Substitutions in a minibinder against single-stranded DNA-binding protein

Target sequence: MNSVVLIGRLTRDPELRYLPNGGTAVSTFSIAIDKELSREKKQEMESKGQPTADFINIVVWGKQGENCANYLGKGRLVAIQGRIQSRSYDAADGSKRYITEVVADRVQFLDWGDNKSGNTDRSTQSNDFITTDGFHPVDDDDIPF

Starting binder sequence: GPPPPEEDGPLSDRQFRAMVREGKELRKTLTKSEAAAELDRLIAEEEARAPGNARERAQFYRLMRRLAESSDYFRADQ

Predicted structure:
Amino acid sequence: MNSVVLIGRLTRDPELRYLPNGGTAVSTFSIAIDKELSREKKQEMESKGQPTADFINIVVWGKQGENCANYLGKGRLVAIQGRIQSRSYDAADGSKRYITEVVADRVQFLDWGDNKSGNTDRSTQSNDFITTDGFHPVDDDDIPF
Amino acid sequence: GPPPPEEDGPLSDRQFRAMVREGKELRKTLTKSEAAAELDRLIAEEEARAPGNARERAQFYRLMRRLAESSDYFRADQ
């Protein structure tokens, strides 16, 4: 079985690409997932400048990939179900390098609607420019994935 | 198909969305400490359950439990 469940925050905005010939969309981003550490161990590592999160590369194909690029940004909290994939390339020194990624089967927002999107705090009339089909109303699951 | 094995399987799409919805509902209704206690209970239930996708359900709850411990995802205790 090759299956993983992840919860983490985007470390950067998704990068959206399309394969040649008007082909399939692919979005890539990374998420920060807090390490499972005791409070005491976390404080110790932070005092030494050591990272307390794991950074995982995520690949999202197709329409879901387009939706990730349209609706996600740095700092968004997501839940991901997917599979681990290893791929290789030849480095400039001739050695073979391996990249480990999670290919997402399902991406869901955990904090949709919490962040003030694209605004200063002008609480009167929103300068909110989100007109996405996923921004309206009733349920956090309205995002079209 | 054959009878379900004792191995854990991946969550179905419907199950995954249901777990996400459950996590959001806990966030809406519970404080940090209350969510931690409920998630500890849910983890123990899944770990005691017969094989299936219980391990992935338990892992989802553990990740939510980390949010309660290490972030502002759940509202503060007051």
């Amino acid at each position: 079985m090759n299956s993983v469940v992840l919860i983490g925050r985007l470390t950067r905005d998704p990068e959206l690409r399309y394969l040649p010939n008007g082909g399939t969309a692919v979005s890539t981003f990374s998420i920060a997932i807090d390490k499972e550490l005791s409070r005491e161990k976390k404080q110790e590592m932070e005092s030494k400048g050591q990272p307390t999160a794991d950074f995982i590369n995520i690949v999202v194909w197709g329409k879901q990939g387009e939706n990730c690029a349209n609706y996600l940004g740095k700092g968004r909290l997501v839940a991901i179900q997917g599979r681990i994939q290893s791929r290789s390339y030849d480095a400039a020194d001739g050695s073979k390098r391996y990249i480990t990624e999670v290919v997402a089967d399902r991406v869901q927002f955990l904090d949709w609607g919490d962040n003030k999107s694209g605004n200063t705090d002008r609480s009167t009339q929103s300068n909110d420019f989100i007109t996405t089909d996923g921004f309206h109303p009733v349920d956090d699951d309205d995002i079209p994935f | 198909g054959p009878p379900p094995p004792e191995e854990d399987g991946p969550l179905s799409d419907r199950q995954f969305r249901a777990m996400v919805r459950e996590g959001k509902e806990l966030r809406k209704t519970l404080t940090k400490s209350e969510a931690a206690a409920e998630l500890d209970r849910l983890i123990a239930e899944e770990e005691a359950r017969a094989p299936g996708n219980a391990r992935e359900r338990a892992q989802f709850y553990r990740l939510m439990r980390r949010l309660a411990e290490s972030s502002d995802y759940f509202r503060a205790d007051q």

All structures and outcomes here were computed, so the rankings reflect predicted interfaces and not measured affinities.

Trial 1 made the binder substitutions F16→A and R27→W, both in helix 1. Predicted binding was far weaker than for the starting design, and the model could not place the variant reliably. F16 had rested against target A79, I80, Q81, R106 and Q108, while R27 had formed a salt bridge with target D114. Alanine lacks the bulk and tryptophan the charge to keep those contacts, so either loss could have been responsible.

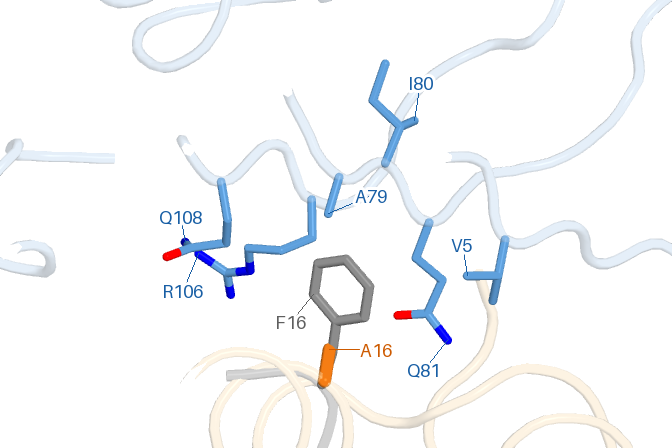
F16→A, with the variant laid onto the earlier pose near target A79, I80, Q81, R106 and Q108 (old side chain gray, new one orange, target residues blue). The close-ups each come from a single predicted structure, whose polar contacts are dashed; the text follows the consensus of the predictions, so the two can differ.

Trial 2 applied E25→R and L63→Q to the starting design. The variant came out ahead in the prediction and became the best design so far. In helix 3, L63 had lain against target V5, L6 and I7. Glutamine still touched L6 and I7 and added hydrogen bonds to the backbone of V5 and I7. An amide can both donate and accept such bonds, which suits an exposed strand edge. Position 25 had no lasting target contact either way, making Q63 the likelier cause, though it was not tested alone.

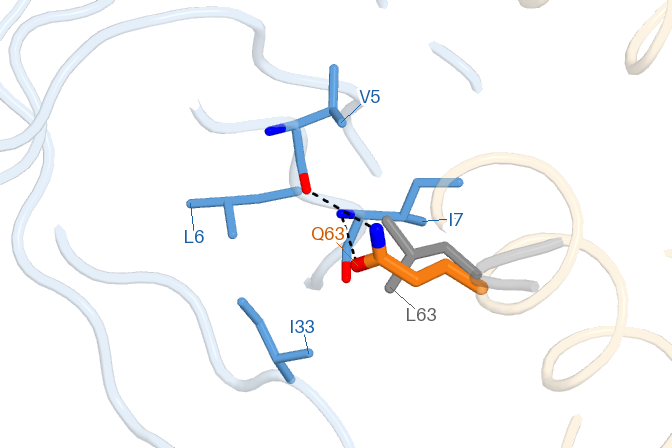
L63→Q beside target V5, L6, I7 and I33.

Trial 3 added E56→L and S70→E in helix 3. The pair outperformed the best design so far in silico, and both were kept. E56 had by then only grazed target M1, S3 and V5, whereas leucine settled against S3 and V5, plausibly burying more nonpolar surface. Position 70 exchanged a hydrogen bond to target D34 for a salt bridge with target K42, at the cost of putting a negative charge near D34.

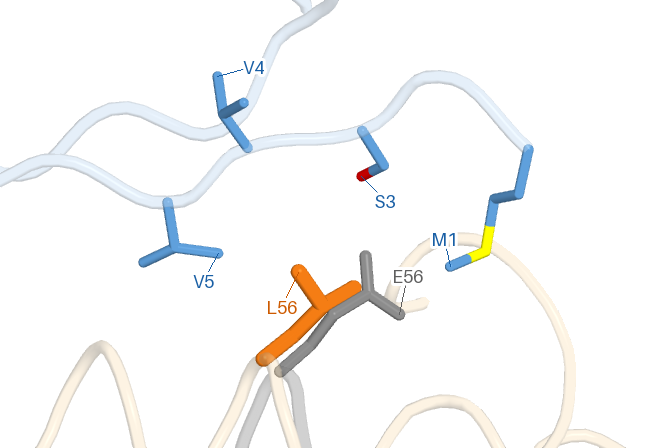
E56→L near target M1, S3, V4 and V5.

Trial 4 tried V20→P and E69→I. By the model, this variant was much less likely to bind, and no dependable complex emerged. V20 had touched target Q108, and E69 had formed a salt bridge with target R39. Proline lacks the backbone NH that a helix needs and may have distorted helix 1, while isoleucine could not replace the charge pair.

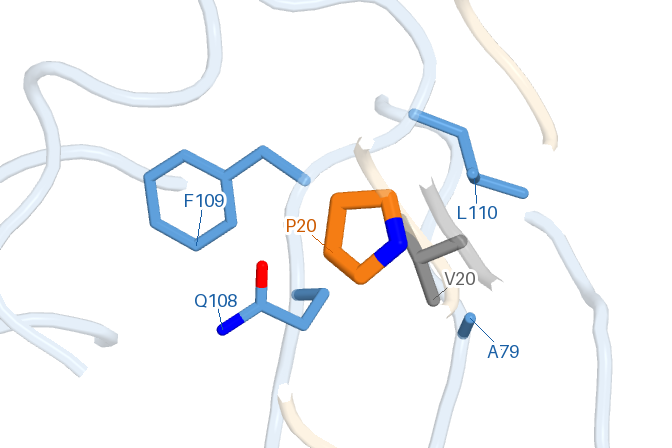
V20→P, with the variant laid onto the earlier pose near target A79, Q108, F109 and L110.

Trial 5 combined L11→M and K24→E, and ranked far below the best design so far. K24 in helix 1 had hydrogen-bonded to the backbone of target F109, touched L110 and formed a salt bridge with D140. The pose shifted, leaving glutamate against target W112 instead. The backbone hydrogen bond of loop residue 11 moved from target Q81 to R106. Repulsion between E24 and target D140 may have contributed to the shift.

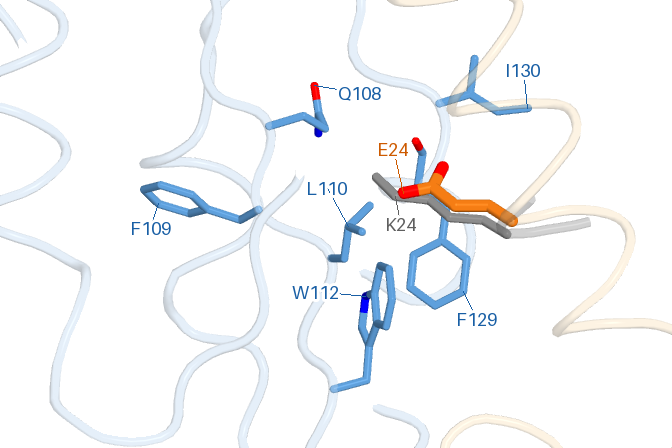
K24→E, with the old binder laid onto the new pose near target Q108, F109, L110 and W112.

Trial 6 made two conservative substitutions, V20→I and D72→E. Predicted binding was weaker, and neither was kept. Isoleucine retained the contact with target Q108 and also reached L110, while loop residue 72 had no consistent target contact before or after. These contacts did not explain the decline.

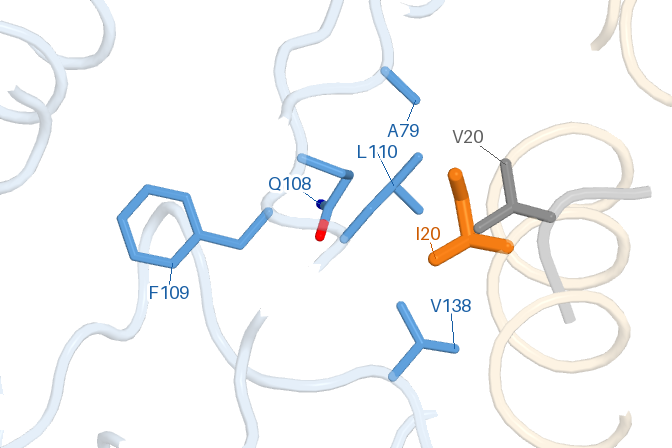
V20→I beside target A79, Q108, F109 and L110.

Trial 7 introduced L11→D and L56→Q. The result fell far behind in the prediction. L11 had leaned on target Q81 and hydrogen-bonded to it through the backbone, but aspartate held no stable contact. Q56 hydrogen-bonded to target S3 and still touched V5. The pose shifted, and binder R17 came close to the likewise positive target R106. The new polar bonds apparently could not make up for replacing the leucines.

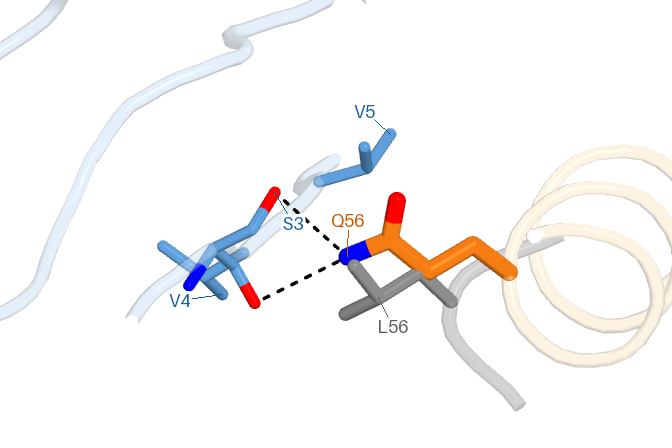
L56→Q beside target S3, V4 and V5.

Trial 8 tested R17→I and R62→F, which underperformed the best design so far in silico. Position 17 in helix 1 only brushed target Q108 with either side chain. F62 in helix 3 lay against target E36, which R62 had hardly reached. Meanwhile, binder R66 lost its salt bridge with E36, and binder E70 lost its own with target K42. The aromatic contact was probably a poor exchange for those charge pairs.

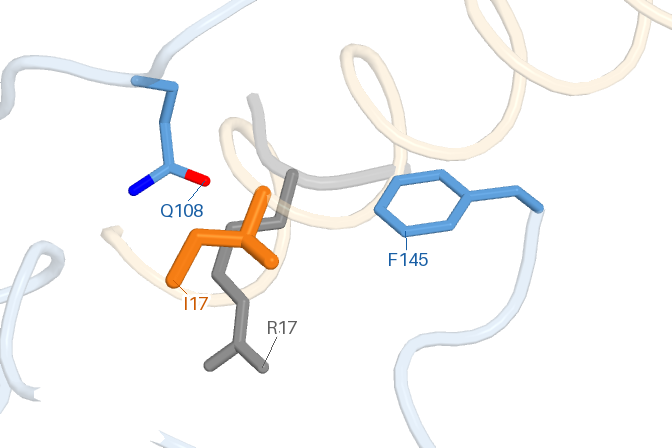
R17→I near target Q108 and F145.

Trial 9 brought in P51→G and M64→L. This variant ranked higher and became the best design so far. Loop residue 51 had no regular target contact in either form, and residue 64 in helix 3 stayed against target I7. The gains appeared nearby, where binder L56 reached target V4 and binder F60 reached target A79 and L110. Binder P10 and L67 lost contacts. A more flexible loop or the branched leucine may have helped helix 3 sit better.

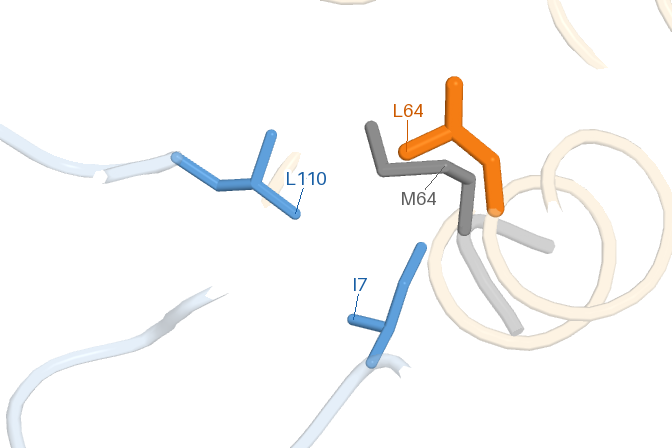
M64→L near target I7 and L110.

Trial 10 paired P10→F with the reversion Q63→L. The model judged it less likely to bind than the best design so far. F10 rested on target D105 and R106, whereas the loop proline had only skimmed M1, S3 and Q81. L63 kept contact with target L6 and I7 but could not hydrogen-bond to the backbone, and binder R27 lost its salt bridge with target D114. Together with trial 2, this suggested that the amide at 63 was useful.

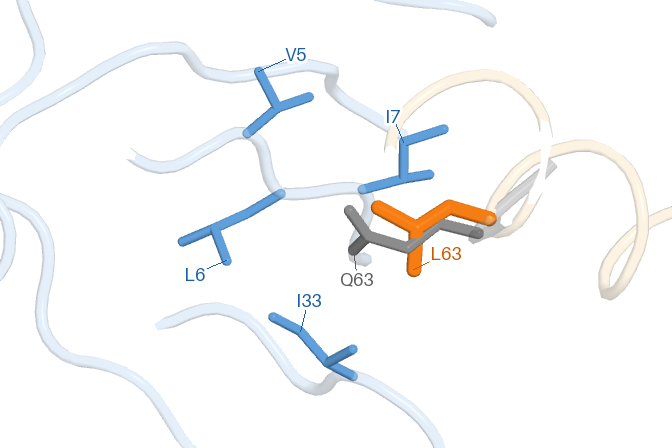
Q63→L beside target V5, L6, I7 and I33.

Trial 11 changed neighbours in helix 1, F16→L and R17→E. Predicted binding was much weaker. Of the broad target patch under F16, leucine touched only R106. E17 gained a salt bridge with R106 but gave up arginine's contact with target Q108 and its hydrogen bond to the backbone of F145. Binder K24 also lost target D140. As in trial 1, shrinking the aromatic side chain was a plausible cause, though not an isolated one.

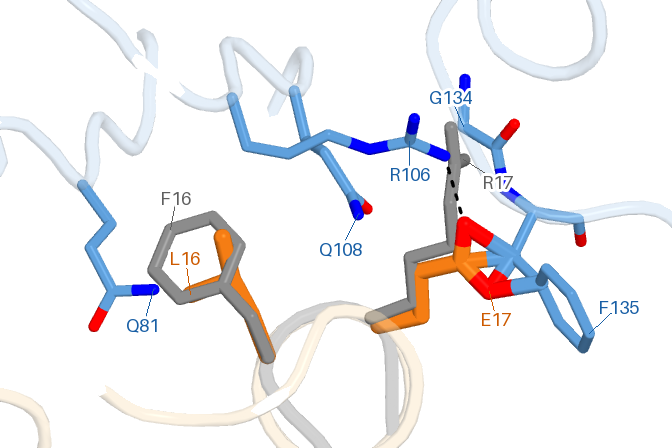
F16→L and R17→E, with the old binder laid onto the new pose near target Q81, R106 and Q108.

Trial 12 made R17→Y and L56→E, and the variant ranked far lower. Tyrosine touched target Q108 and D142 but lacked the hydrogen bond to F145. E56 hydrogen-bonded to target S3 and touched V5, but lost leucine's contact with V4. The salt bridge between binder K24 and target D140 also disappeared. The result was consistent with a preference for leucine over polar residues at 56.

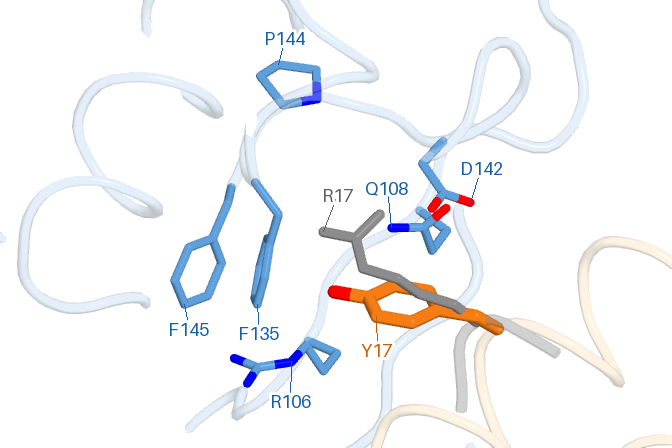
R17→Y near target Q108, D142, P144 and F145.

Trial 13 introduced M19→F and Q63→F. It came out far behind in the prediction, with no trustworthy binding arrangement. M19 in helix 1 had made only glancing contact with target V5. A phenyl ring at 63 could not supply glutamine's hydrogen bonds to the backbone of target V5 and I7, and either ring may have crowded the interface.

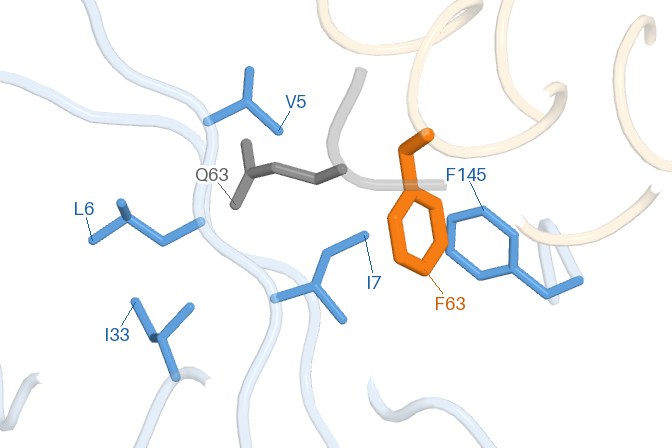
Q63→F near target V5, L6, I7 and I33.

Trial 14 tried K24→L and G52→A. Predicted binding was about the same, and the best design so far was retained. L24 lay against target L110, giving up the hydrogen bond to F109 and the salt bridge with D140. A52 in helix 3 made firmer contact with target M1. Lysine's polar bonds therefore seemed replaceable, perhaps because these nonpolar contacts compensated.

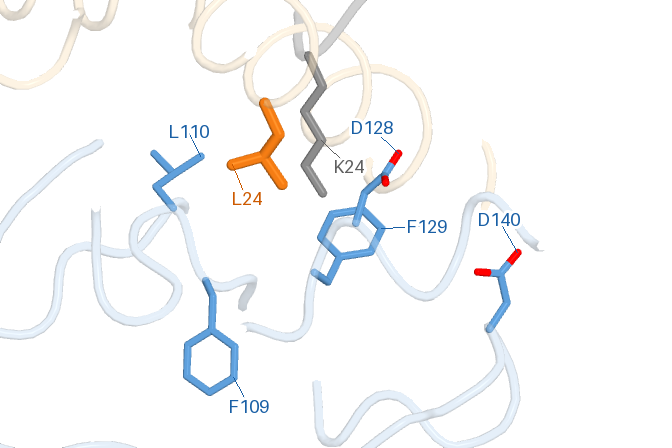
K24→L near target F109, L110 and D140.

Trial 15 combined L11→T and L56→W. The variant underperformed by a wide margin in silico, and its position on the target was uncertain. Tryptophan may have been too large for the spot that leucine filled against target S3, V4 and V5. The shorter threonine may also have loosened the loop's hold on target Q81.

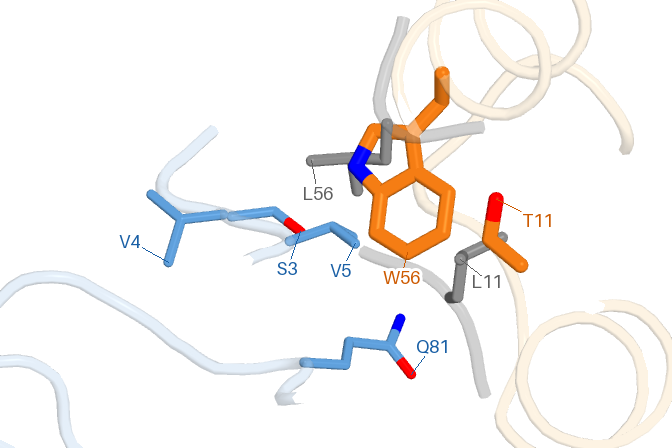
L56→W and L11→T near target S3, V4, V5 and Q81.

Trial 16 made G9→K and Q63→F. By the model, binding was much less likely. Loop residue 9 scarcely met target M1 before or after. F63 touched target I7 and L77, but the backbone hydrogen bonds were gone, and binder D13 and K24 lost contact with target R106 and D140, respectively. With trial 13, this pointed to phenylalanine as a poor match for the strand edge.

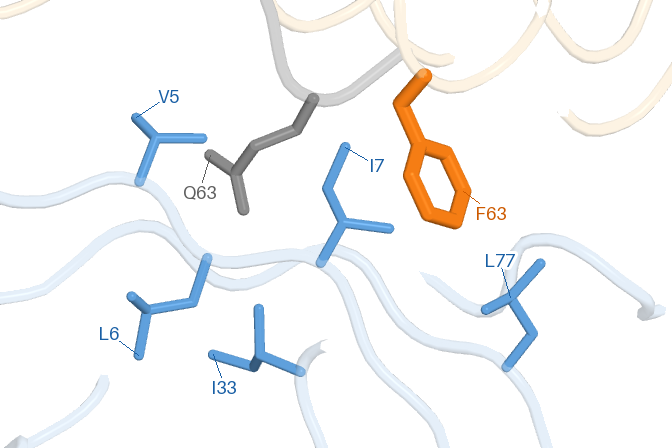
Q63→F beside target V5, L6, I7 and L77.

Trial 17 tested V20→L and L56→S. Predicted binding was far weaker, and the model settled on no reliable pose. Serine was probably too small and polar to cover target S3, V4 and V5, while leucine at 20 may have fitted less well than valine against target Q108.

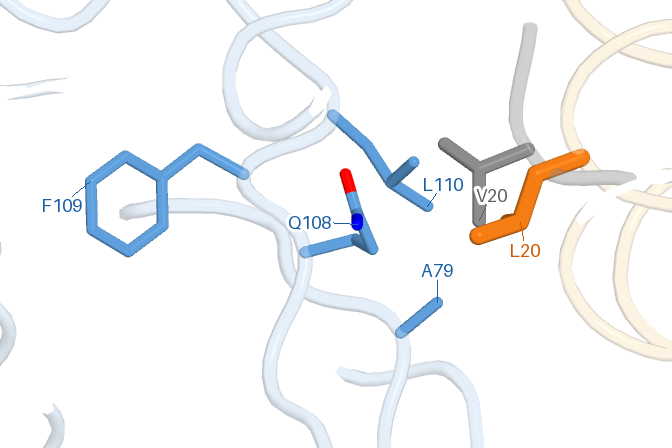
V20→L near target A79, Q108, F109 and L110.

The best design overall came from trial 9 and carried E25→R, P51→G, E56→L, L63→Q, M64→L and S70→E. It ranked far above the starting design, with a confidently predicted interface.

Final binder sequence: GPPPPEEDGPLSDRQFRAMVREGKRLRKTLTKSEAAAELDRLIAEEEARAGGNARLRAQFYRQLRRLAEESDYFRADQ

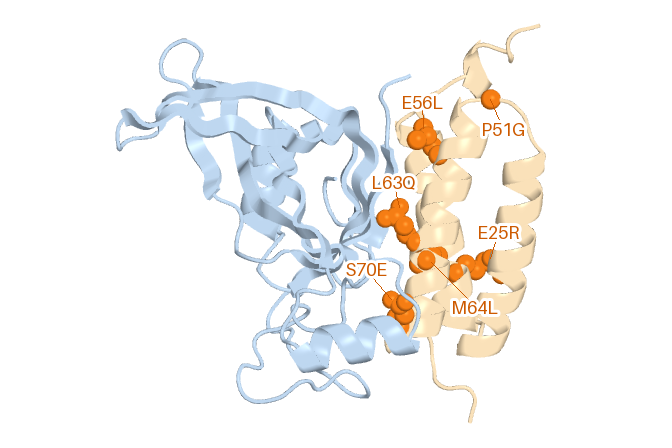
The whole final complex, with the target pale blue, the binder pale orange and side chains that differ from the start as orange spheres.

For this target, the predictions favor a helix 3 that combines nonpolar cover with hydrogen bonds to the backbone of target S3 to I7. Binder L56, F60 and L64 supplied the cover, and R55, Q59 and Q63 supplied the bonds. Further along, binder R66 paired with target E36, and Y73 lay against target L77 and L110. On the other side of the interface, the predictions favor a large aromatic at binder 16 over target A79 to Q81, R106 and Q108, with leucine at 11, arginine at 17 and a compact valine at 20. Binder D13 and R27 complemented the charges of target R106 and D114, while position 24 accepted lysine or, alongside A52, leucine.

The predictions disfavor polar or very bulky residues at binder 56, leucine or phenylalanine at 63, smaller residues at 16, proline or larger residues at 20, and a negative charge at 24. Because substitutions always came in pairs, these preferences remain inferences, best supported where different pairings agreed, as at 56 and 63.